Designing a minibinder against 6-phosphogluconolactonase

A tyrosine, with its broad ring and polar tip, sits in a loop just ahead of a helix in our target, 6-phosphogluconolactonase from Sulfobacillus thermosulfidooxidans. Nobody has measured binding here: every structure and outcome is a computed prediction.

The target sequence is: MPRGHIHISPSLEDVVDNLTHWLIEEAHNAIQDHGHFRLALSGGSTPKALYSYLAQEPYQSQIDWSRTEIFFSDERDVPPTHPDSNYQMANKALLARLKTPPWAIHRWYTEYSPPLALADYRAHLTANGTASYPPSLDVILLGLGPEGHTASLFPDQPVLQSHDIVAHVFVPSHHSWRYTFTLPLINHAHQIAFLVTGESKQAIISELFLEHCDVPAARVNPVHGELHWFLDKASAKAISQS

The starting binder, 71 residues long, is: MSKKEKFKELIYKLVFRHLRSKYGPDYSEEDFKERFDAIDFDRFNFDDFENFEEFTDKEKEILVRIFLLAL

That tyrosine is the target's Y112. Residues numbered above 100 belong to the target, and all mutations are in the binder. Each trial is compared with the parent, the best design so far, beginning with a starting binder that the model cannot place reliably.

Trial 1 makes the loop mutations R43I, N45Q, D48P and F49M, and the variant is predicted to bind worse. Two charges and an aromatic ring are removed, but neither design has a dependable placement, so contacts cannot explain the decline.

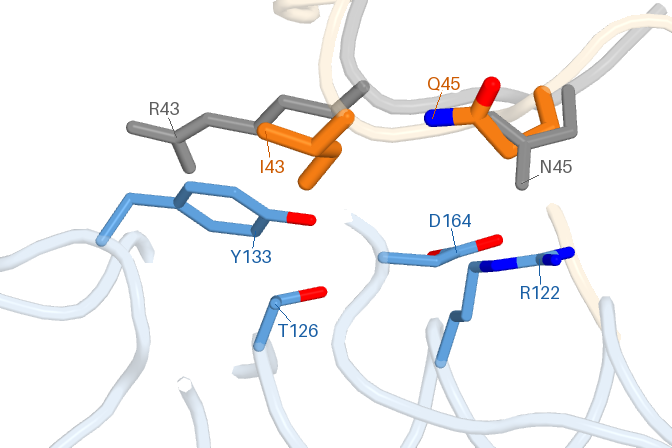
N45Q and R43I near the target's R122, T126, Y133 and D164, with old side chains gray, new ones orange and target residues blue. Here and below, any dashes link polar atoms that lie close in one sampled model; the text follows the consensus of the predictions, so the two can differ.

In trial 2, where N45D is made alone, predicted affinity slips. The loop gains a negative charge with little change in shape. The placement remains uncertain, and so does the reason.

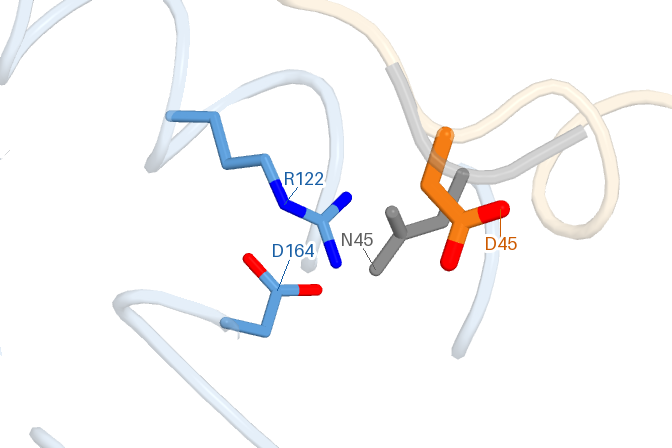
N45D with the target's R122 and D164.

After R17E, T56D, K58L and L69A in trial 3, predicted affinity is greatly improved. A defined interface appears. On binder helix 3, A69 packs against the target's A123 and H124, and L58 grazes Y112, while E17 and D56 make no lasting contact. A small alanine may let the helices approach closely, though no mutation is tested separately. All four carry forward in the new parent.

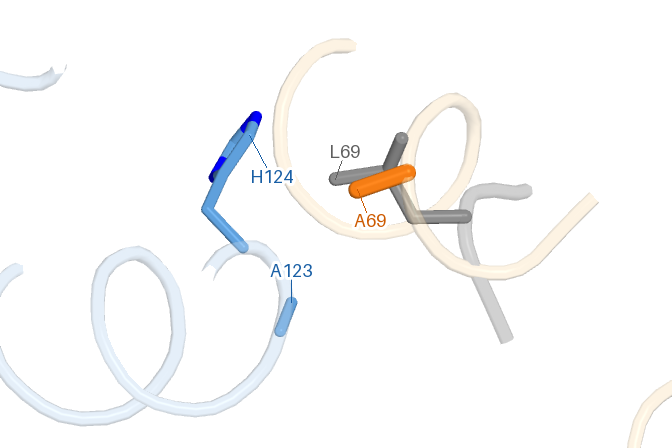
L69A with the target's A123 and H124.

Trial 4 puts L58N, E59D, L63D and A69V on helix 3, and predicted binding falls sharply. The model can no longer place the binder. In the parent, E59 lies against the target's L116 and L63 brushes it, so shortening one and charging the other may spoil a nonpolar contact. Valine may also crowd A123 and H124.

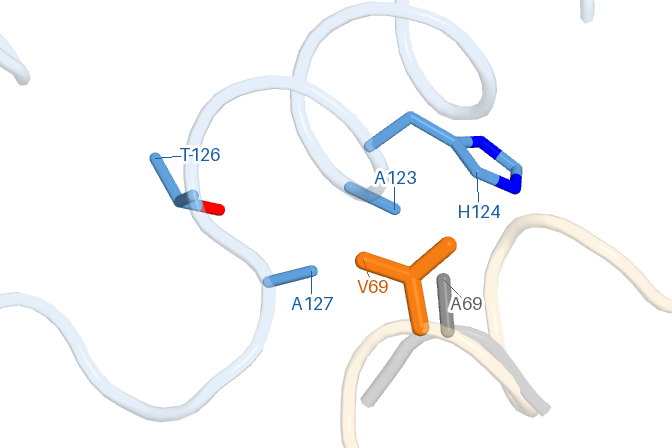
A69V, overlaid on the earlier pose, with the target's A123, H124, T126 and A127.

With D48I, F55Y, E61M and I62V, trial 5 is predicted to bind much worse. The parent's D48 packs on the target's P115 and forms a salt bridge with R122, which isoleucine cannot do. F55 rests on L116, and I62 spans Y112, L116 and D120. Adding a hydroxyl to the first and trimming the second could both contribute to the loss of a reliable pose.

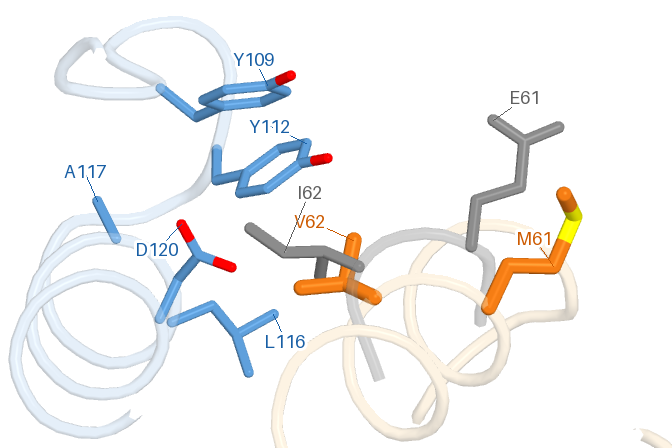
I62V and E61M with the target's Y109, Y112, L116 and D120.

Where trial 6 makes D48R, E59Q, I62Q and R65K, predicted affinity plunges. The binder shifts pose, and none of these positions keeps a lasting contact. The parent's R65 packs on and hydrogen-bonds to the target's Y109 while pairing with D120. Lysine keeps the charge but lacks arginine's flat, multi-donor head. D48R, meanwhile, would set a positive charge against R122.

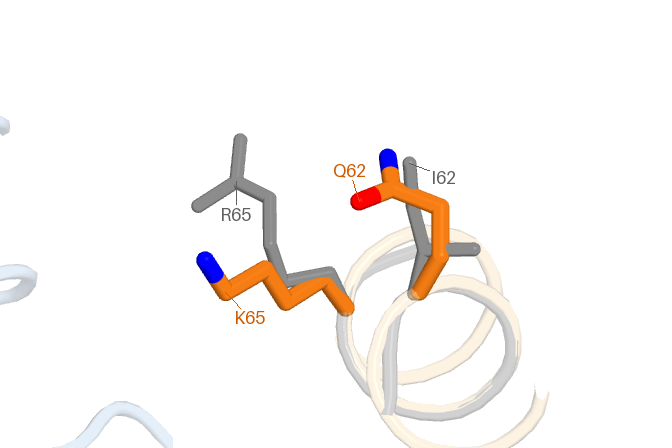
I62Q and R65K, with the old binder overlaid on the new pose and no target residue near enough to draw.

Predicted affinity after F44L, E61R, I66V and A69V in trial 7 is greatly reduced. No dependable pose survives. The parent's F44 and E61 only skim the target, whereas I66 packs on A119 and D120 and A69 on A123 and H124. Shrinking one close contact while enlarging its neighbor plausibly upsets the fit between the helices.

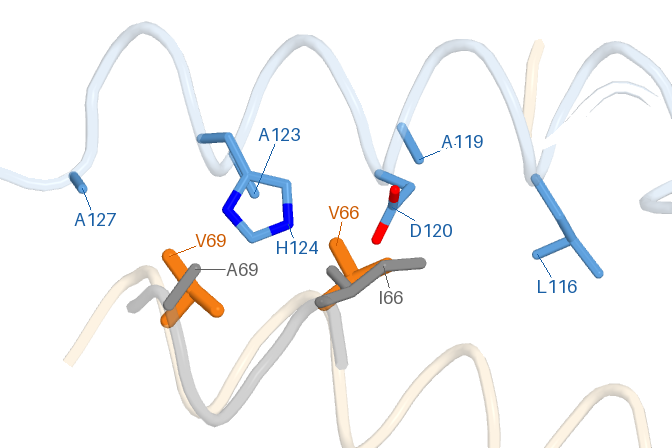
I66V and A69V with the target's A119, D120, A123 and H124.

Trial 8 brings R43T, E59S, I62V and R65G, and modelled binding is far below the parent's. The binder lands differently, with all four positions out of steady contact. Every replacement is smaller, and glycine both removes the link to the target's Y109 and D120 and tends to destabilize helices.

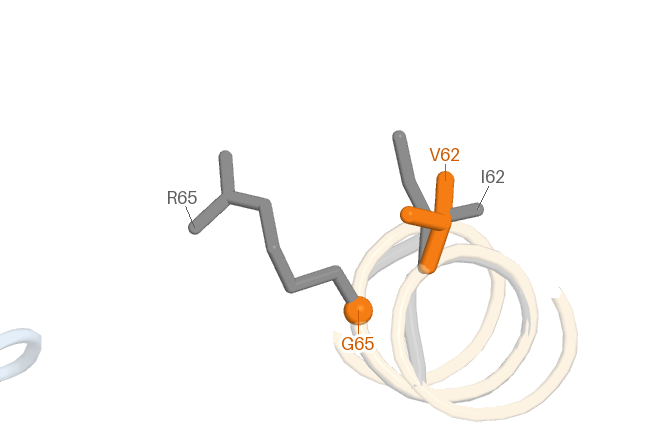
I62V and R65G, with the old binder overlaid on the new pose and no target residue near enough to draw.

The I11V, F16L, L58K and E61M variant of trial 9 is predicted to bind about the same. Positions 11 and 16, in helix 1, stay off the interface. K58 grazes the target's Y112 as leucine does, M61 loses a faint touch there, and I66 gains A123. Such marginal changes fit the even result, and the parent stays.

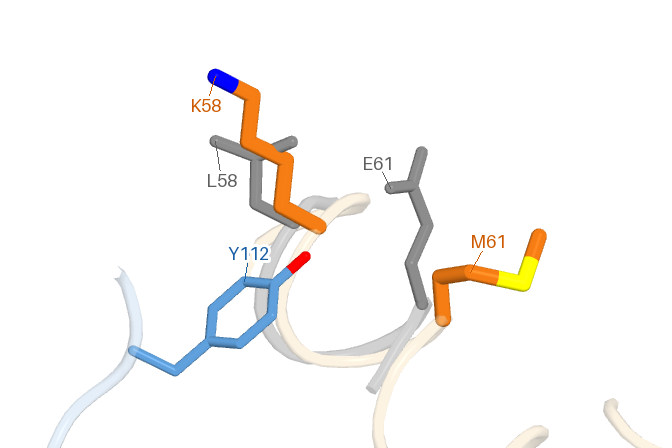
L58K and E61M with the target's Y112.

Where S2T, F16L, F41W and F46I are made in trial 10, predicted affinity climbs. None holds a contact with the target before or after, although R65 now also packs on H124. The benefit may come indirectly through the binder's own packing, but the contacts do not establish that. All four enter the new parent.

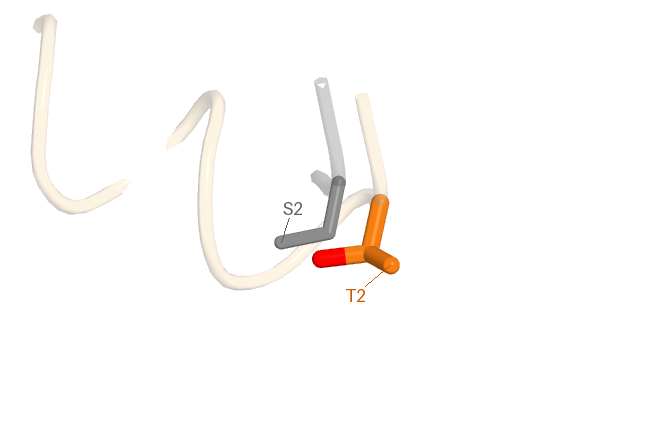
S2T, with no target residue near enough to draw.

After T2D, L16F, L58K and A69L in trial 11, predicted affinity is much reduced. The parent's L58 packs on the target's Y112 and makes a backbone hydrogen bond to it, whereas K58 here only grazes it. L69 still meets A123 and H124, but its bulk may hold the helix farther out. Positions 2 and 16 remain off the interface.

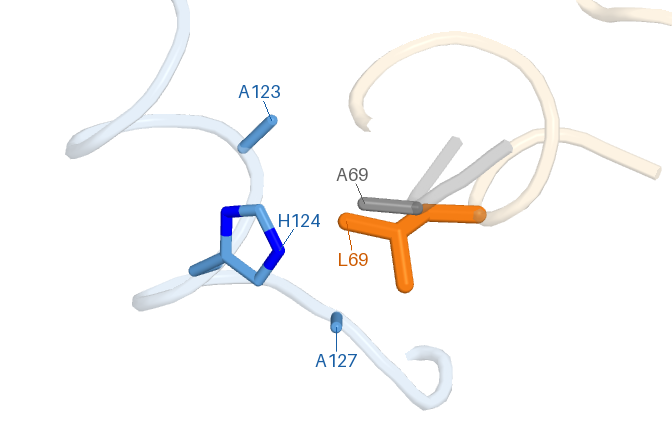
A69L with the target's A123, H124 and A127.

Trial 12 places E9A, P25E, N45D and E59G on the binder, and predicted binding goes down. Only position 59 touches the target, trading packing on L116 for a backbone hydrogen bond to Y112. I62 also gains Y109 and loses D120, suggesting a shift of helix 3.

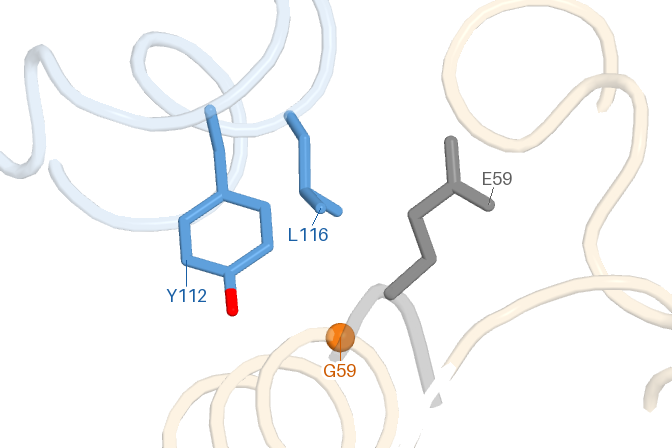
E59G with the target's Y112 and L116.

Trial 13 combines R43D, D48N, E59H and A69V, and is predicted to bind far worse. Its placement is unreliable. Asparagine resembles aspartate in shape but cannot form the salt bridge with the target's R122. The residues facing T126, L116 and A123 change too, so the charge alone cannot be blamed.

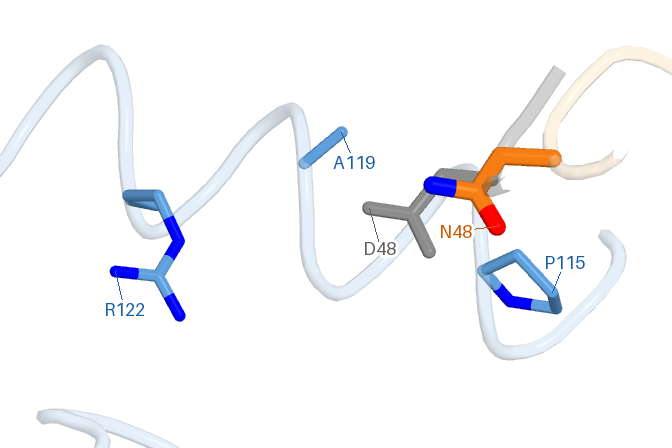
D48N with the target's P115, A119 and R122.

Where trial 14 makes R43L, E59I, R65S and I66N, predicted affinity drops steeply. The model again finds no trustworthy pose. Serine is uncharged and probably too short to replace R65 against the target's Y109, D120 and H124, while asparagine brings a polar amide to where I66 covers A119.

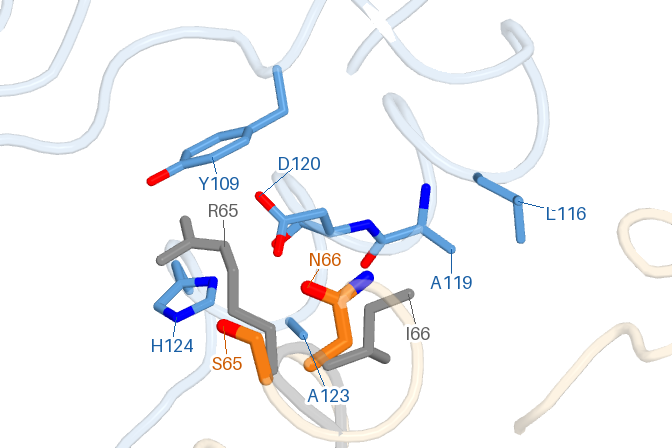
I66N and R65S, overlaid on the earlier pose, with the target's Y109, A119, D120 and H124.

After E59G alone in trial 15, predicted affinity is reduced. Glycine gives up the target's L116 and only brushes Y112. F55 gains Y112, and L58 gains Y109 and E111, yet these additions do not compensate. Lost packing or a floppier helix could explain this, and the same mutation may account for trial 12.

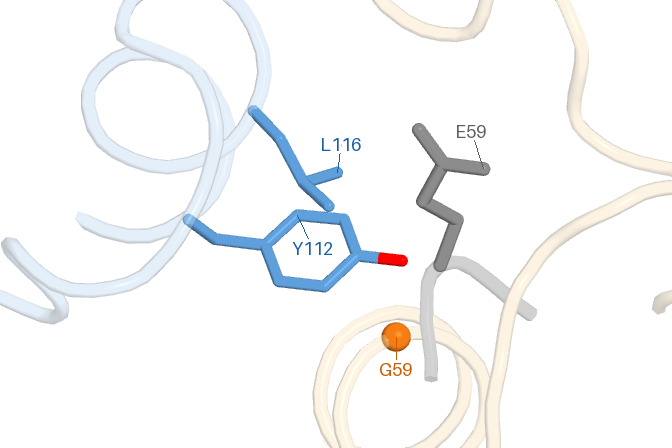
E59G with the target's Y112 and L116.

Trial 16 puts only L63E on the binder, and predicted binding is far down. The pose becomes uncertain even though this parent's L63 has no steady target contact. The leucine may support helix 3 within the binder's fold, where a charge would be costly. That would also fit L63D in trial 4.

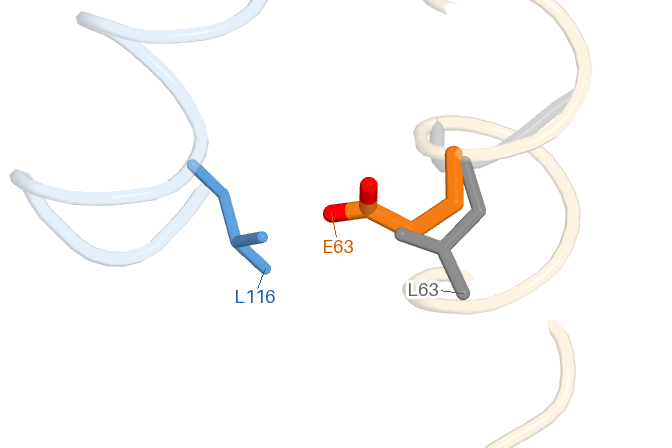
L63E, overlaid on the earlier pose, with the target's L116.

With L58K alone, trial 17 is predicted to bind better. Lysine keeps the packing and backbone hydrogen bond to the target's Y112 and adds packing on E111. Its long stem can lie along a ring, and its positive tip may suit the nearby glutamate, though no salt bridge is seen. The outcomes of trials 9 and 11 therefore probably reflect the accompanying mutations or, in trial 9, a different parent. K58 carries forward.

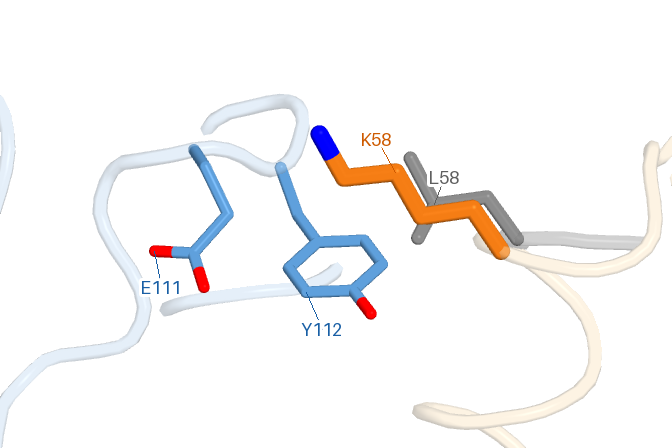
L58K with the target's E111 and Y112.

Where I62D, L63I, R65A and I66M are made in trial 18, predicted affinity falls heavily. No reliable pose remains. Aspartate would put a negative charge by the target's L116 and D120 just as alanine removes D120's salt-bridge partner. Methionine also reshapes the side chain facing A119.

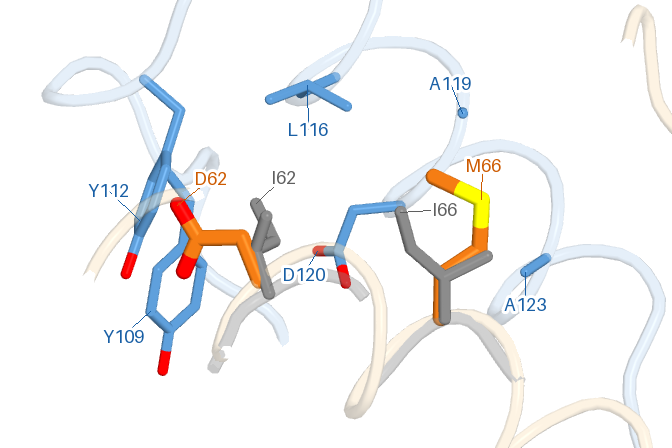
I62D and I66M, overlaid on the earlier pose, with the target's Y112, L116, A119 and D120.

The best design overall comes from trial 17, with a confidently modelled interface and far better predicted binding than the start. It carries S2T, F16L, R17E, F41W, F46I, T56D and L69A, with position 58 back at its original lysine.

Its sequence is: MTKKEKFKELIYKLVLEHLRSKYGPDYSEEDFKERFDAIDWDRFNIDDFENFEEFDDKEKEILVRIFLAAL

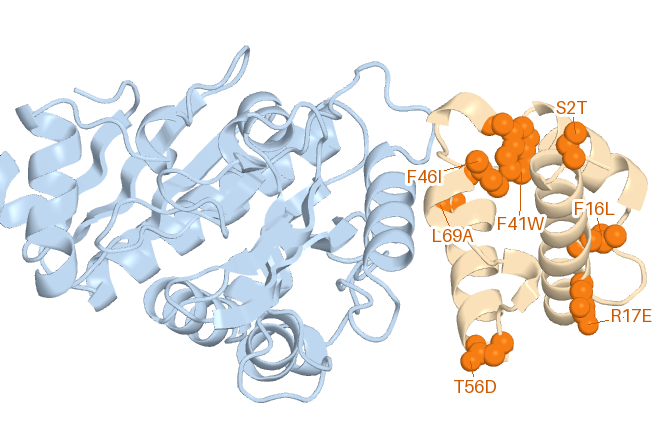
The final complex, with the target pale blue, the binder pale orange and side chains that differ from the start as orange spheres.

The predictions favor a nonpolar center on the binder: F49, F55, I62 and I66 together cover the target's Y112, L116, A119 and D120. Around it, they favor arginine at 65 for Y109 and D120, aspartate at 48 for R122, lysine at 58 beside E111 and Y112, and a small alanine at 69 against A123 and H124. The binder's R43 adds a hydrogen bond to T126. Most of these preferences are inferred from grouped mutations, and only lysine at 58 shows a benefit in isolation.

The clearest things to avoid, each tested alone, are glycine at 59 and glutamate at 63. More tentatively, the predictions disfavor larger side chains at 69, smaller or polar ones at 62 and 66, and losing either salt bridge.